Interviewer: The target is a bacterial type II toxin-antitoxin system toxin of the PemK/MazF family.

Target sequence: MFGEIFLCEFPFTSGRTSKIRPALTLFDLRRDAIICRVTSVLHNGPLDVRLDDWASAGLLKASVARVDRIITAEKKIFLRRLGVLSASDKEAIRNTWNTNMKL

Starting minibinder: SAEEERQDELVALGHEVVFILRQRGAEKVAAEFKRRLPETEDIKELRNLLYDLAAKNPDQRGALIAFLKKFGIAHDQ

Folding the sequences together gives this model.
């Protein structure tokens, strides 16, 4: 569902090692989801959303959702649910998406 | 960037520690770890935190040492 945070296992095409990273679910597509990157590096670009309530969402450090760093992924890469964004953080994601991601 | 990769790895390892401690019912130790993790800036500091928790929490020492070995972050690394 929109706003859920998952710990995900992302494969690499080179080096043969996967990386485990948190991700924010943007759209639930049944077997797939559109997710975006969540990082503790506090980027300040126009599509970077600071997560004010990161602790209540299950994150371990102050974090940013990078709304433009999206992929469509099979839900099989979802290792664990960490939590869900607060209502205010969900609203911030919606506003950033709706303002910036139109053609 | 290399810095972003290091920070994201630190956080990912942190989530694994929290998961292990919660699976063991060690909620107070998990809470202490979560409180201190943001103060760590690299794998060396994470290692030091885990050794400190292991020393102060004997019932979790084995699991914390096993974690350090499994992820290659014990002192001999």
């Amino acid at each position: 569902m929109f706003g859920e945070i998952f710990l995900c296992e992302f494969p690499f095409t080179s080096g043969r090692t996967s990386k485990i990273r948190p991700a924010l679910t943007l759209f639930d597509l049944r077997r797939d989801a559109i997710i975006c990157r969540v990082t503790s590096v506090l980027h300040n670009g126009p599509l970077d959303v600071r997560l004010d309530d990161w602790a209540s969402a299950g994150l371990l450090k102050a974090s940013v959702a990078r709304v433009d760093r999206i992929i469509t992924a099979e839900k099989k890469i979802f290792l664990r649910r960490l939590g869900v964004l607060s209502a205010s953080d969900k609203e911030a994601i919606r506003n950033t998406w709706n303002t910036n991601m139109k053609l | 960037s290399a810095e972003e990769e290091r920070q994201d790895e630190l956080v990912a390892l942190g989530h694994e520690v929290v998961f292990i401690l919660r699976q063991r019912g060690a909620e107070k130790v998990a809470a202490e770890f979560k409180r201190r993790l943001p103060e760590t800036e690299d794998i060396k500091e994470l290692r030091n935190l885990l050794y400190d928790l292991a020393a102060k929490n004997p019932d979790q020492r084995g699991a914390l040492i096993a974690f350090l070995k499994k992820f290659g972050i014990a002192h001999d690394q």

Designer: All structures and binding outcomes here come from computational prediction, not measurement.

Interviewer: What does p.Glu4Trp/p.Leu10Gln/p.Val18Trp do to the binder?

Designer: Predicted binding is greatly reduced, and no reliable pose emerges. Glu4, in the first helix, originally forms a salt bridge with target Arg37 and a hydrogen bond with target His43. Tryptophan removes that charge and may also crowd target Leu60 at position 18, but the effects are inseparable.

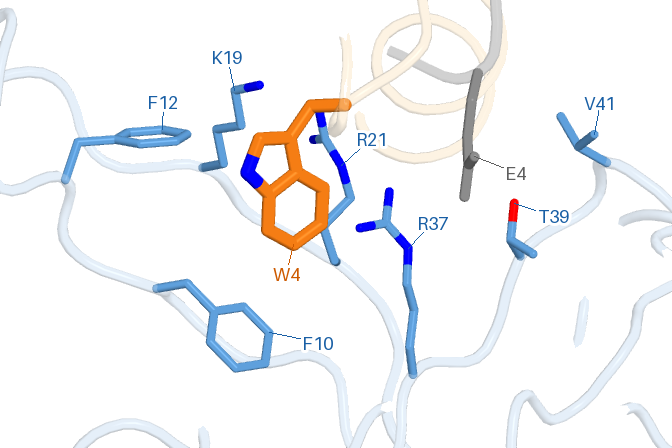
p.Glu4Trp overlaid on the earlier pose near target Arg37 and Val41, with the old side chain gray, the new orange and target residues blue. Throughout, dashed lines are the polar contacts of just the one model drawn; the description keeps to bonds found in a majority of the models.

Interviewer: And p.Glu4Asp/p.Asp8Glu/p.Phe19Thr?

Designer: The modelled interface deteriorates sharply, leaving no trustworthy pose. Both acids keep their charge but change length, which may misalign their salt bridges, including Asp8's with target Arg21 and Arg37. Threonine also removes the ring lying against target Arg80.

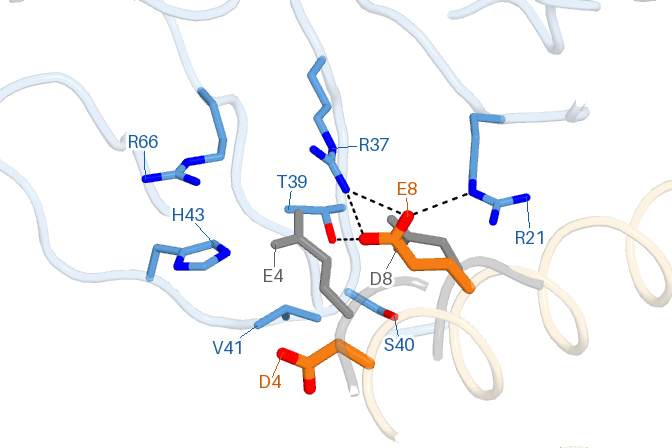
p.Asp8Glu and p.Glu4Asp with target Arg21, Arg37 and His43.

Interviewer: What about p.Leu68Met?

Designer: Predicted binding is essentially unchanged. Neither side chain at this fourth-helix position makes lasting contact with the target, so we keep the starting design as the reference.

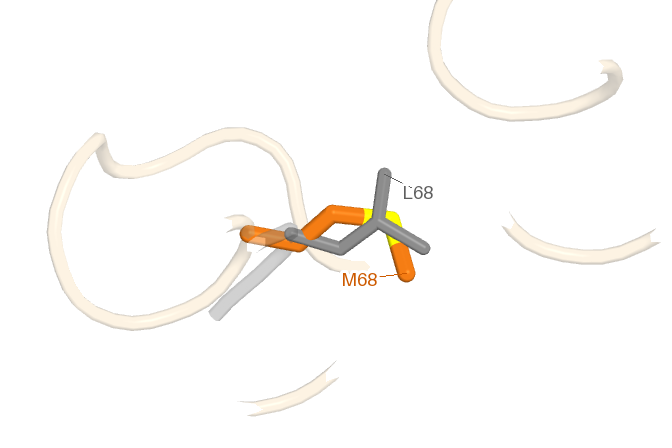
p.Leu68Met, with no target residue near enough to draw.

Interviewer: How does p.Glu5Gln/p.Gln7Tyr fare?

Designer: It is predicted to bind far worse. Neutral Gln5 only grazes target Lys19 and Arg21, where glutamate makes salt bridges. Tyr7 still meets target Val41 but loses the hydrogen bond to target Lys61. The missing charge is a plausible cause, though it isn't tested alone.

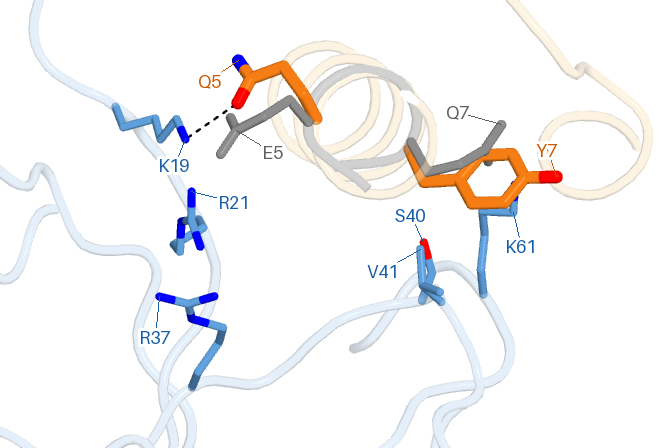
p.Glu5Gln and p.Gln7Tyr with target Lys19, Arg21, Val41 and Lys61.

Interviewer: And p.Glu3Tyr/p.Pro38Ala/p.Ala66Asn?

Designer: The modelled interface improves, making this the reference. Tyr3 adds a ring against hydrophobic target Val41. In the binder's second helix, Pro38's packing with target Lys61 gives way to backbone hydrogen bonds from Ala38 and Leu37, while Gln7 loses its bond to that lysine. Asn66 makes no stable contact. No single mutation can be credited.

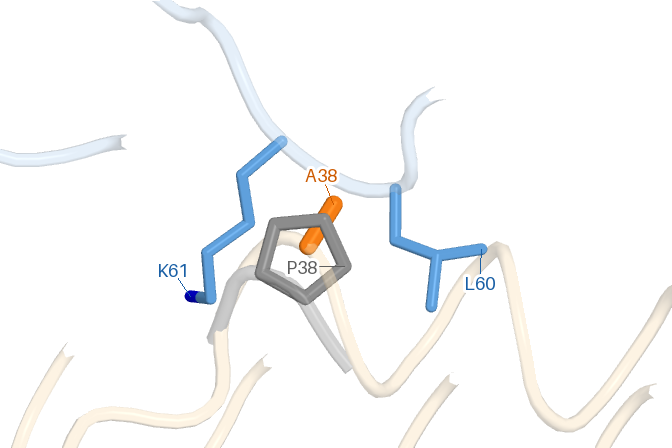
p.Pro38Ala beside target Leu60 and Lys61.

Interviewer: What happens with p.Glu4Pro/p.Leu10Met/p.Ala12Phe?

Designer: It is predicted to destabilize the complex severely, and the pose becomes uncertain. Proline removes Glu4's polar contacts and may distort the helix. Phenylalanine might not fit where little Ala12 meets target Ile20.

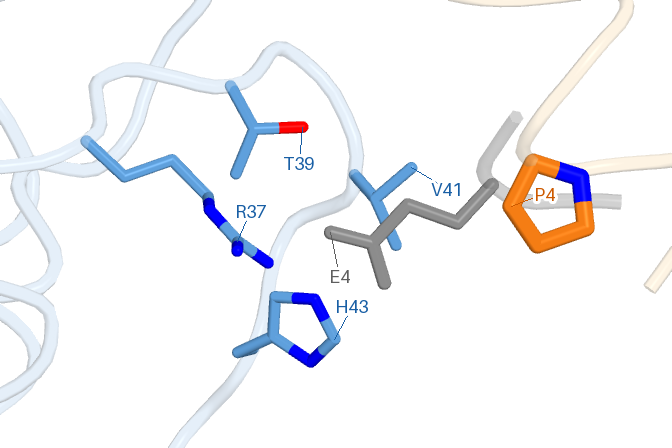
p.Glu4Pro near target Arg37, Thr39, Val41 and His43.

Interviewer: And p.Glu39Asp?

Designer: Predicted binding falls steeply, with no dependable pose. Binder Glu39 has no persistent target contact, so the contacts don't explain this.

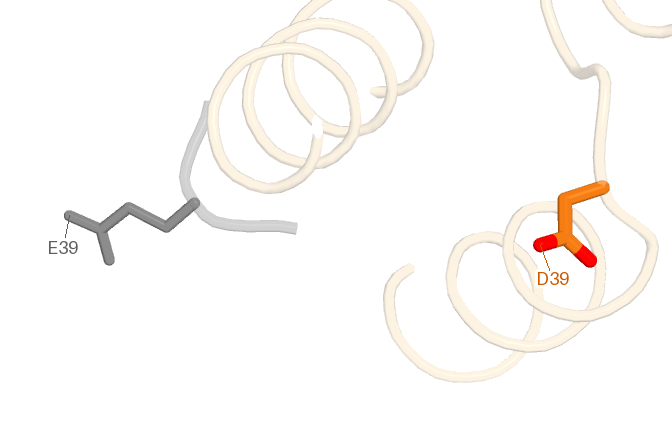
p.Glu39Asp overlaid on the earlier pose, with no target residue in drawing range.

Interviewer: What does p.Phe19His do?

Designer: Predicted binding stays about level. Histidine rests against target Arg80 as phenylalanine does, suggesting either flat ring serves, although binder Val18 loses touch with target Leu60. The reference stands.

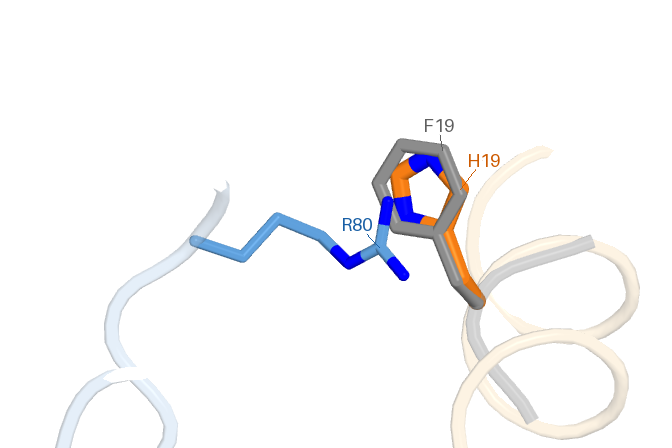
p.Phe19His beside target Arg80.

Interviewer: And p.Glu9Arg?

Designer: This is predicted to strengthen binding and becomes the reference. The contacts offer no explanation: Glu9 only brushes target Arg21, Arg9 has no regular partner, and binder Glu5 even loses its salt bridge to Arg21.

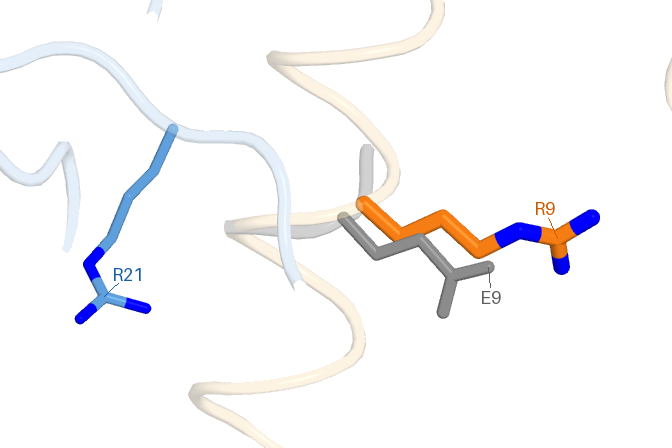
p.Glu9Arg near target Arg21.

Interviewer: How about p.His15Tyr/p.Ala38Pro?

Designer: The variant is predicted to bind much worse, and its pose shifts. His15 nestles among target Leu7, Leu60 and Leu82. Tyrosine also reaches target Pro22 and Leu59 and hydrogen-bonds to Leu60's backbone. However, Pro38 loses the backbone bond to target Lys61, and binder Glu4 and Glu5 lose polar contacts. Local gains can accompany a poorer overall fit.

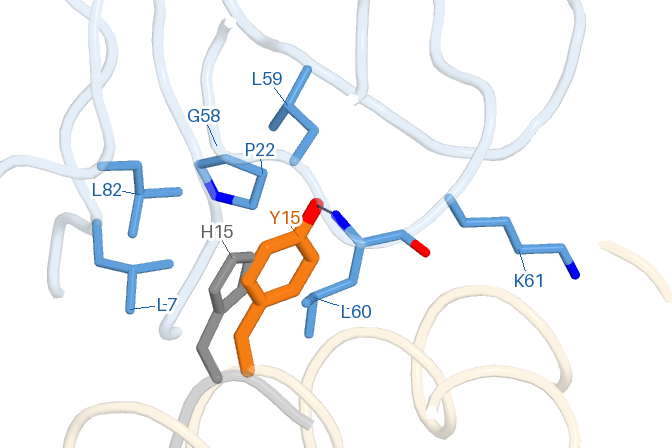
p.His15Tyr among target Leu7, Pro22, Leu59, Leu60 and Leu82.

Interviewer: And p.Gln7Met/p.His15Phe?

Designer: Predicted binding barely moves, so neither is kept. Phe15 spreads further across the same hydrophobic patch, and Met7 extends from target Val41 to Ser40 and Lys61. Binder Glu16 loses its salt bridge to target Arg80, perhaps offsetting those gains.

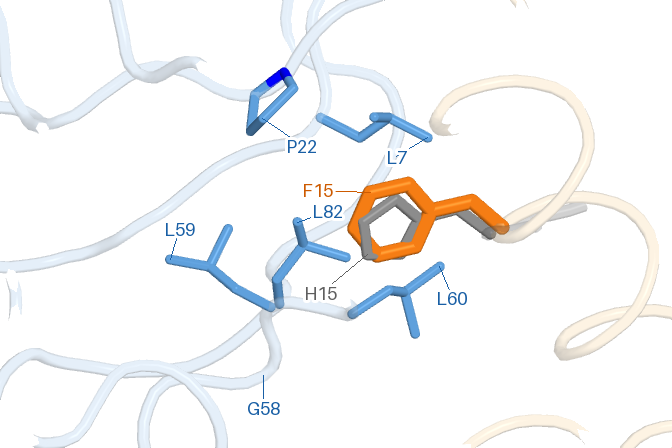
p.His15Phe among target Leu7, Pro22, Leu59, Leu60 and Leu82.

Interviewer: What comes of p.Phe19His/p.Leu37Phe?

Designer: Predicted binding is improved, and both enter the reference. Phe37 keeps leucine's contact with target Leu60 and backbone bond to target Lys61, and adds packing against that lysine. Binder Leu10 and Val18 also settle against Lys61 and Leu60, respectively. His19 stays on target Arg80 and was neutral alone in an earlier background, so Phe37 is the likelier contributor.

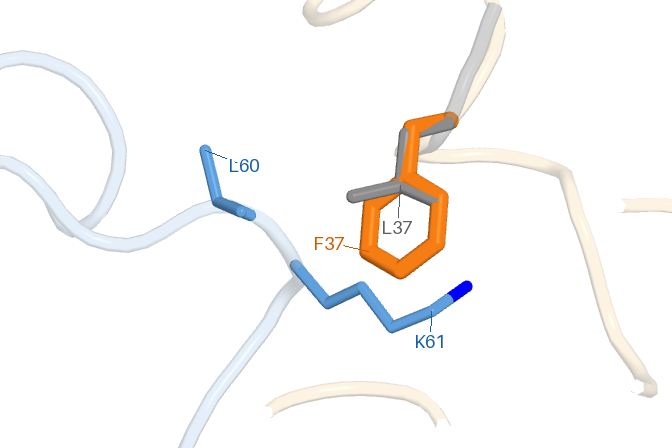
p.Leu37Phe beside target Leu60 and Lys61.

Interviewer: And p.Gly14Met/p.Phe37Val/p.Glu39Tyr?

Designer: It is predicted to weaken binding. Val37 retains the backbone bond but no longer covers target Leu60 and Lys61, probably because it is too short. Met14 gains contact with that lysine, Tyr39 only skims it, and binder Asp8 loses its salt bridge to target Arg37.

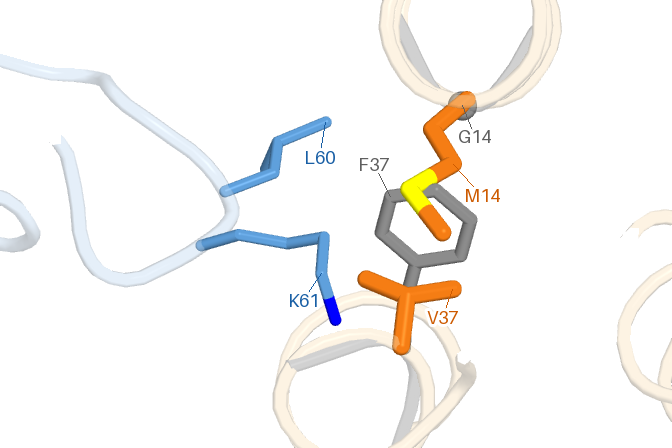
p.Phe37Val and p.Gly14Met near target Leu60 and Lys61.

Interviewer: What about p.Tyr3Lys/p.Glu4Ser/p.Ala38Asp?

Designer: The modelled interface deteriorates. Lys3 leaves target Val41, and short, neutral Ser4 loses the links to target Arg37 and His43. Asp38 keeps the backbone bond and touches target Trp54, apparently without compensating.

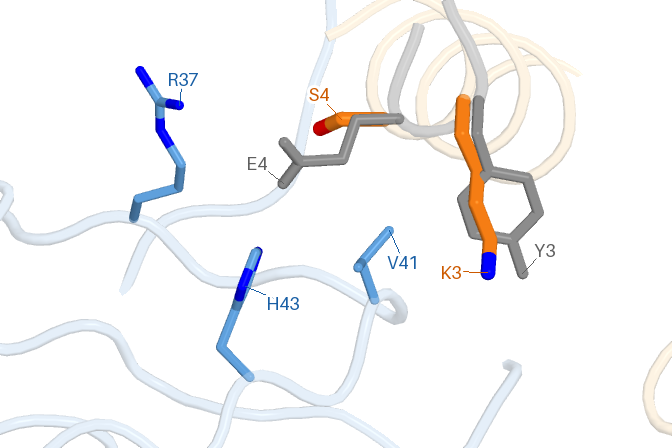
p.Glu4Ser and p.Tyr3Lys near target Arg37, Val41 and His43.

Interviewer: And p.His15Met/p.Phe37Ile?

Designer: Predicted binding is much reduced, and the binder moves. Met15 contacts more of the leucine patch, but Ile37 disengages, and the backbone bonds from positions 37 and 38 to target Lys61 vanish. Like valine, isoleucine branches close to the backbone, which may suit this spot poorly, though neither is tested alone.

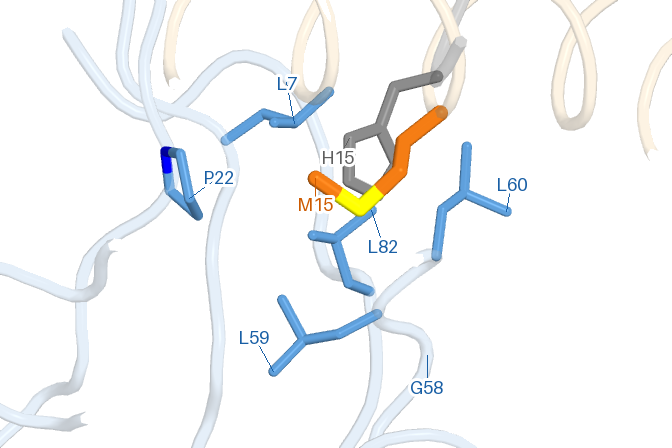
p.His15Met among target Leu7, Pro22, Leu59, Leu60 and Leu82.

Interviewer: What does p.Gln7Met do by itself?

Designer: Predicted binding is about the same, so Gln7 stays. Methionine again adds contact with target Ser40 and Lys61, while binder Asp8 loses its salt bridge to target Arg37.

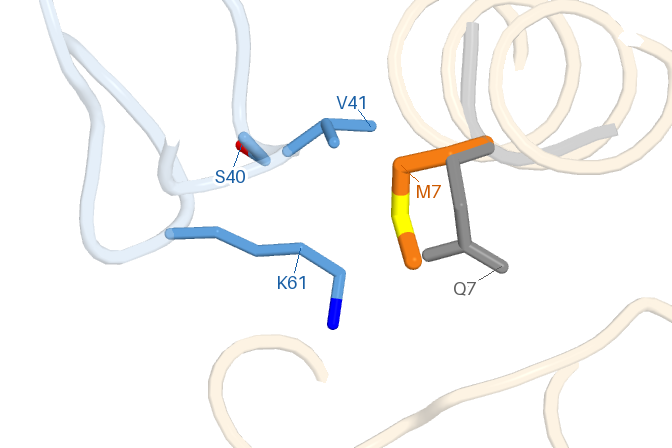
p.Gln7Met with target Ser40, Val41 and Lys61.

Interviewer: Which design is best overall?

Designer: The one carrying p.Glu3Tyr/p.Glu9Arg/p.Phe19His/p.Leu37Phe/p.Pro38Ala/p.Ala66Asn. It has a confidently modelled interface and is predicted to bind far better than the start.

Final sequence: SAYEERQDRLVALGHEVVHILRQRGAEKVAAEFKRRFAETEDIKELRNLLYDLAAKNPDQRGALINFLKKFGIAHDQ

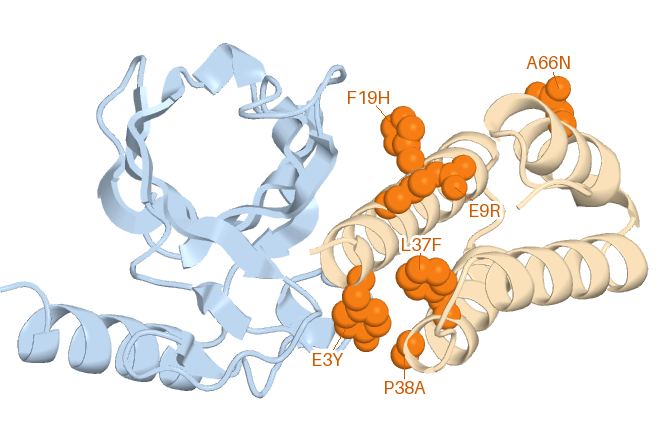
The final complex, with the target pale blue, the binder pale orange and changed side chains as orange spheres.

Interviewer: What does this target want from a binder?

Designer: The predictions favor acids along the first helix facing the target's basic residues: Glu4 toward Arg37, Glu5 toward Lys19, Asp8 toward Arg21 and Arg37, and Glu16 toward Arg80. They also favor Arg9, for unclear reasons.

For packing, the best model places binder Tyr3 on target Val41, small Ala12 on target Ile20, and a ring at position 19 on target Arg80. Histidine suits position 15 in the target's leucine patch, and phenylalanine appears tolerated. Binder Phe37 covers target Leu60 and Lys61, while the backbone at binder positions 37, 38 and 40 hydrogen-bonds to that lysine.

The predictions argue against neutralizing or resizing the acids at positions 4, 5 and 8, valine or isoleucine at 37, and proline at 4 or 38, although that evidence comes from combined mutations. Aspartate at 39 is disfavored even alone.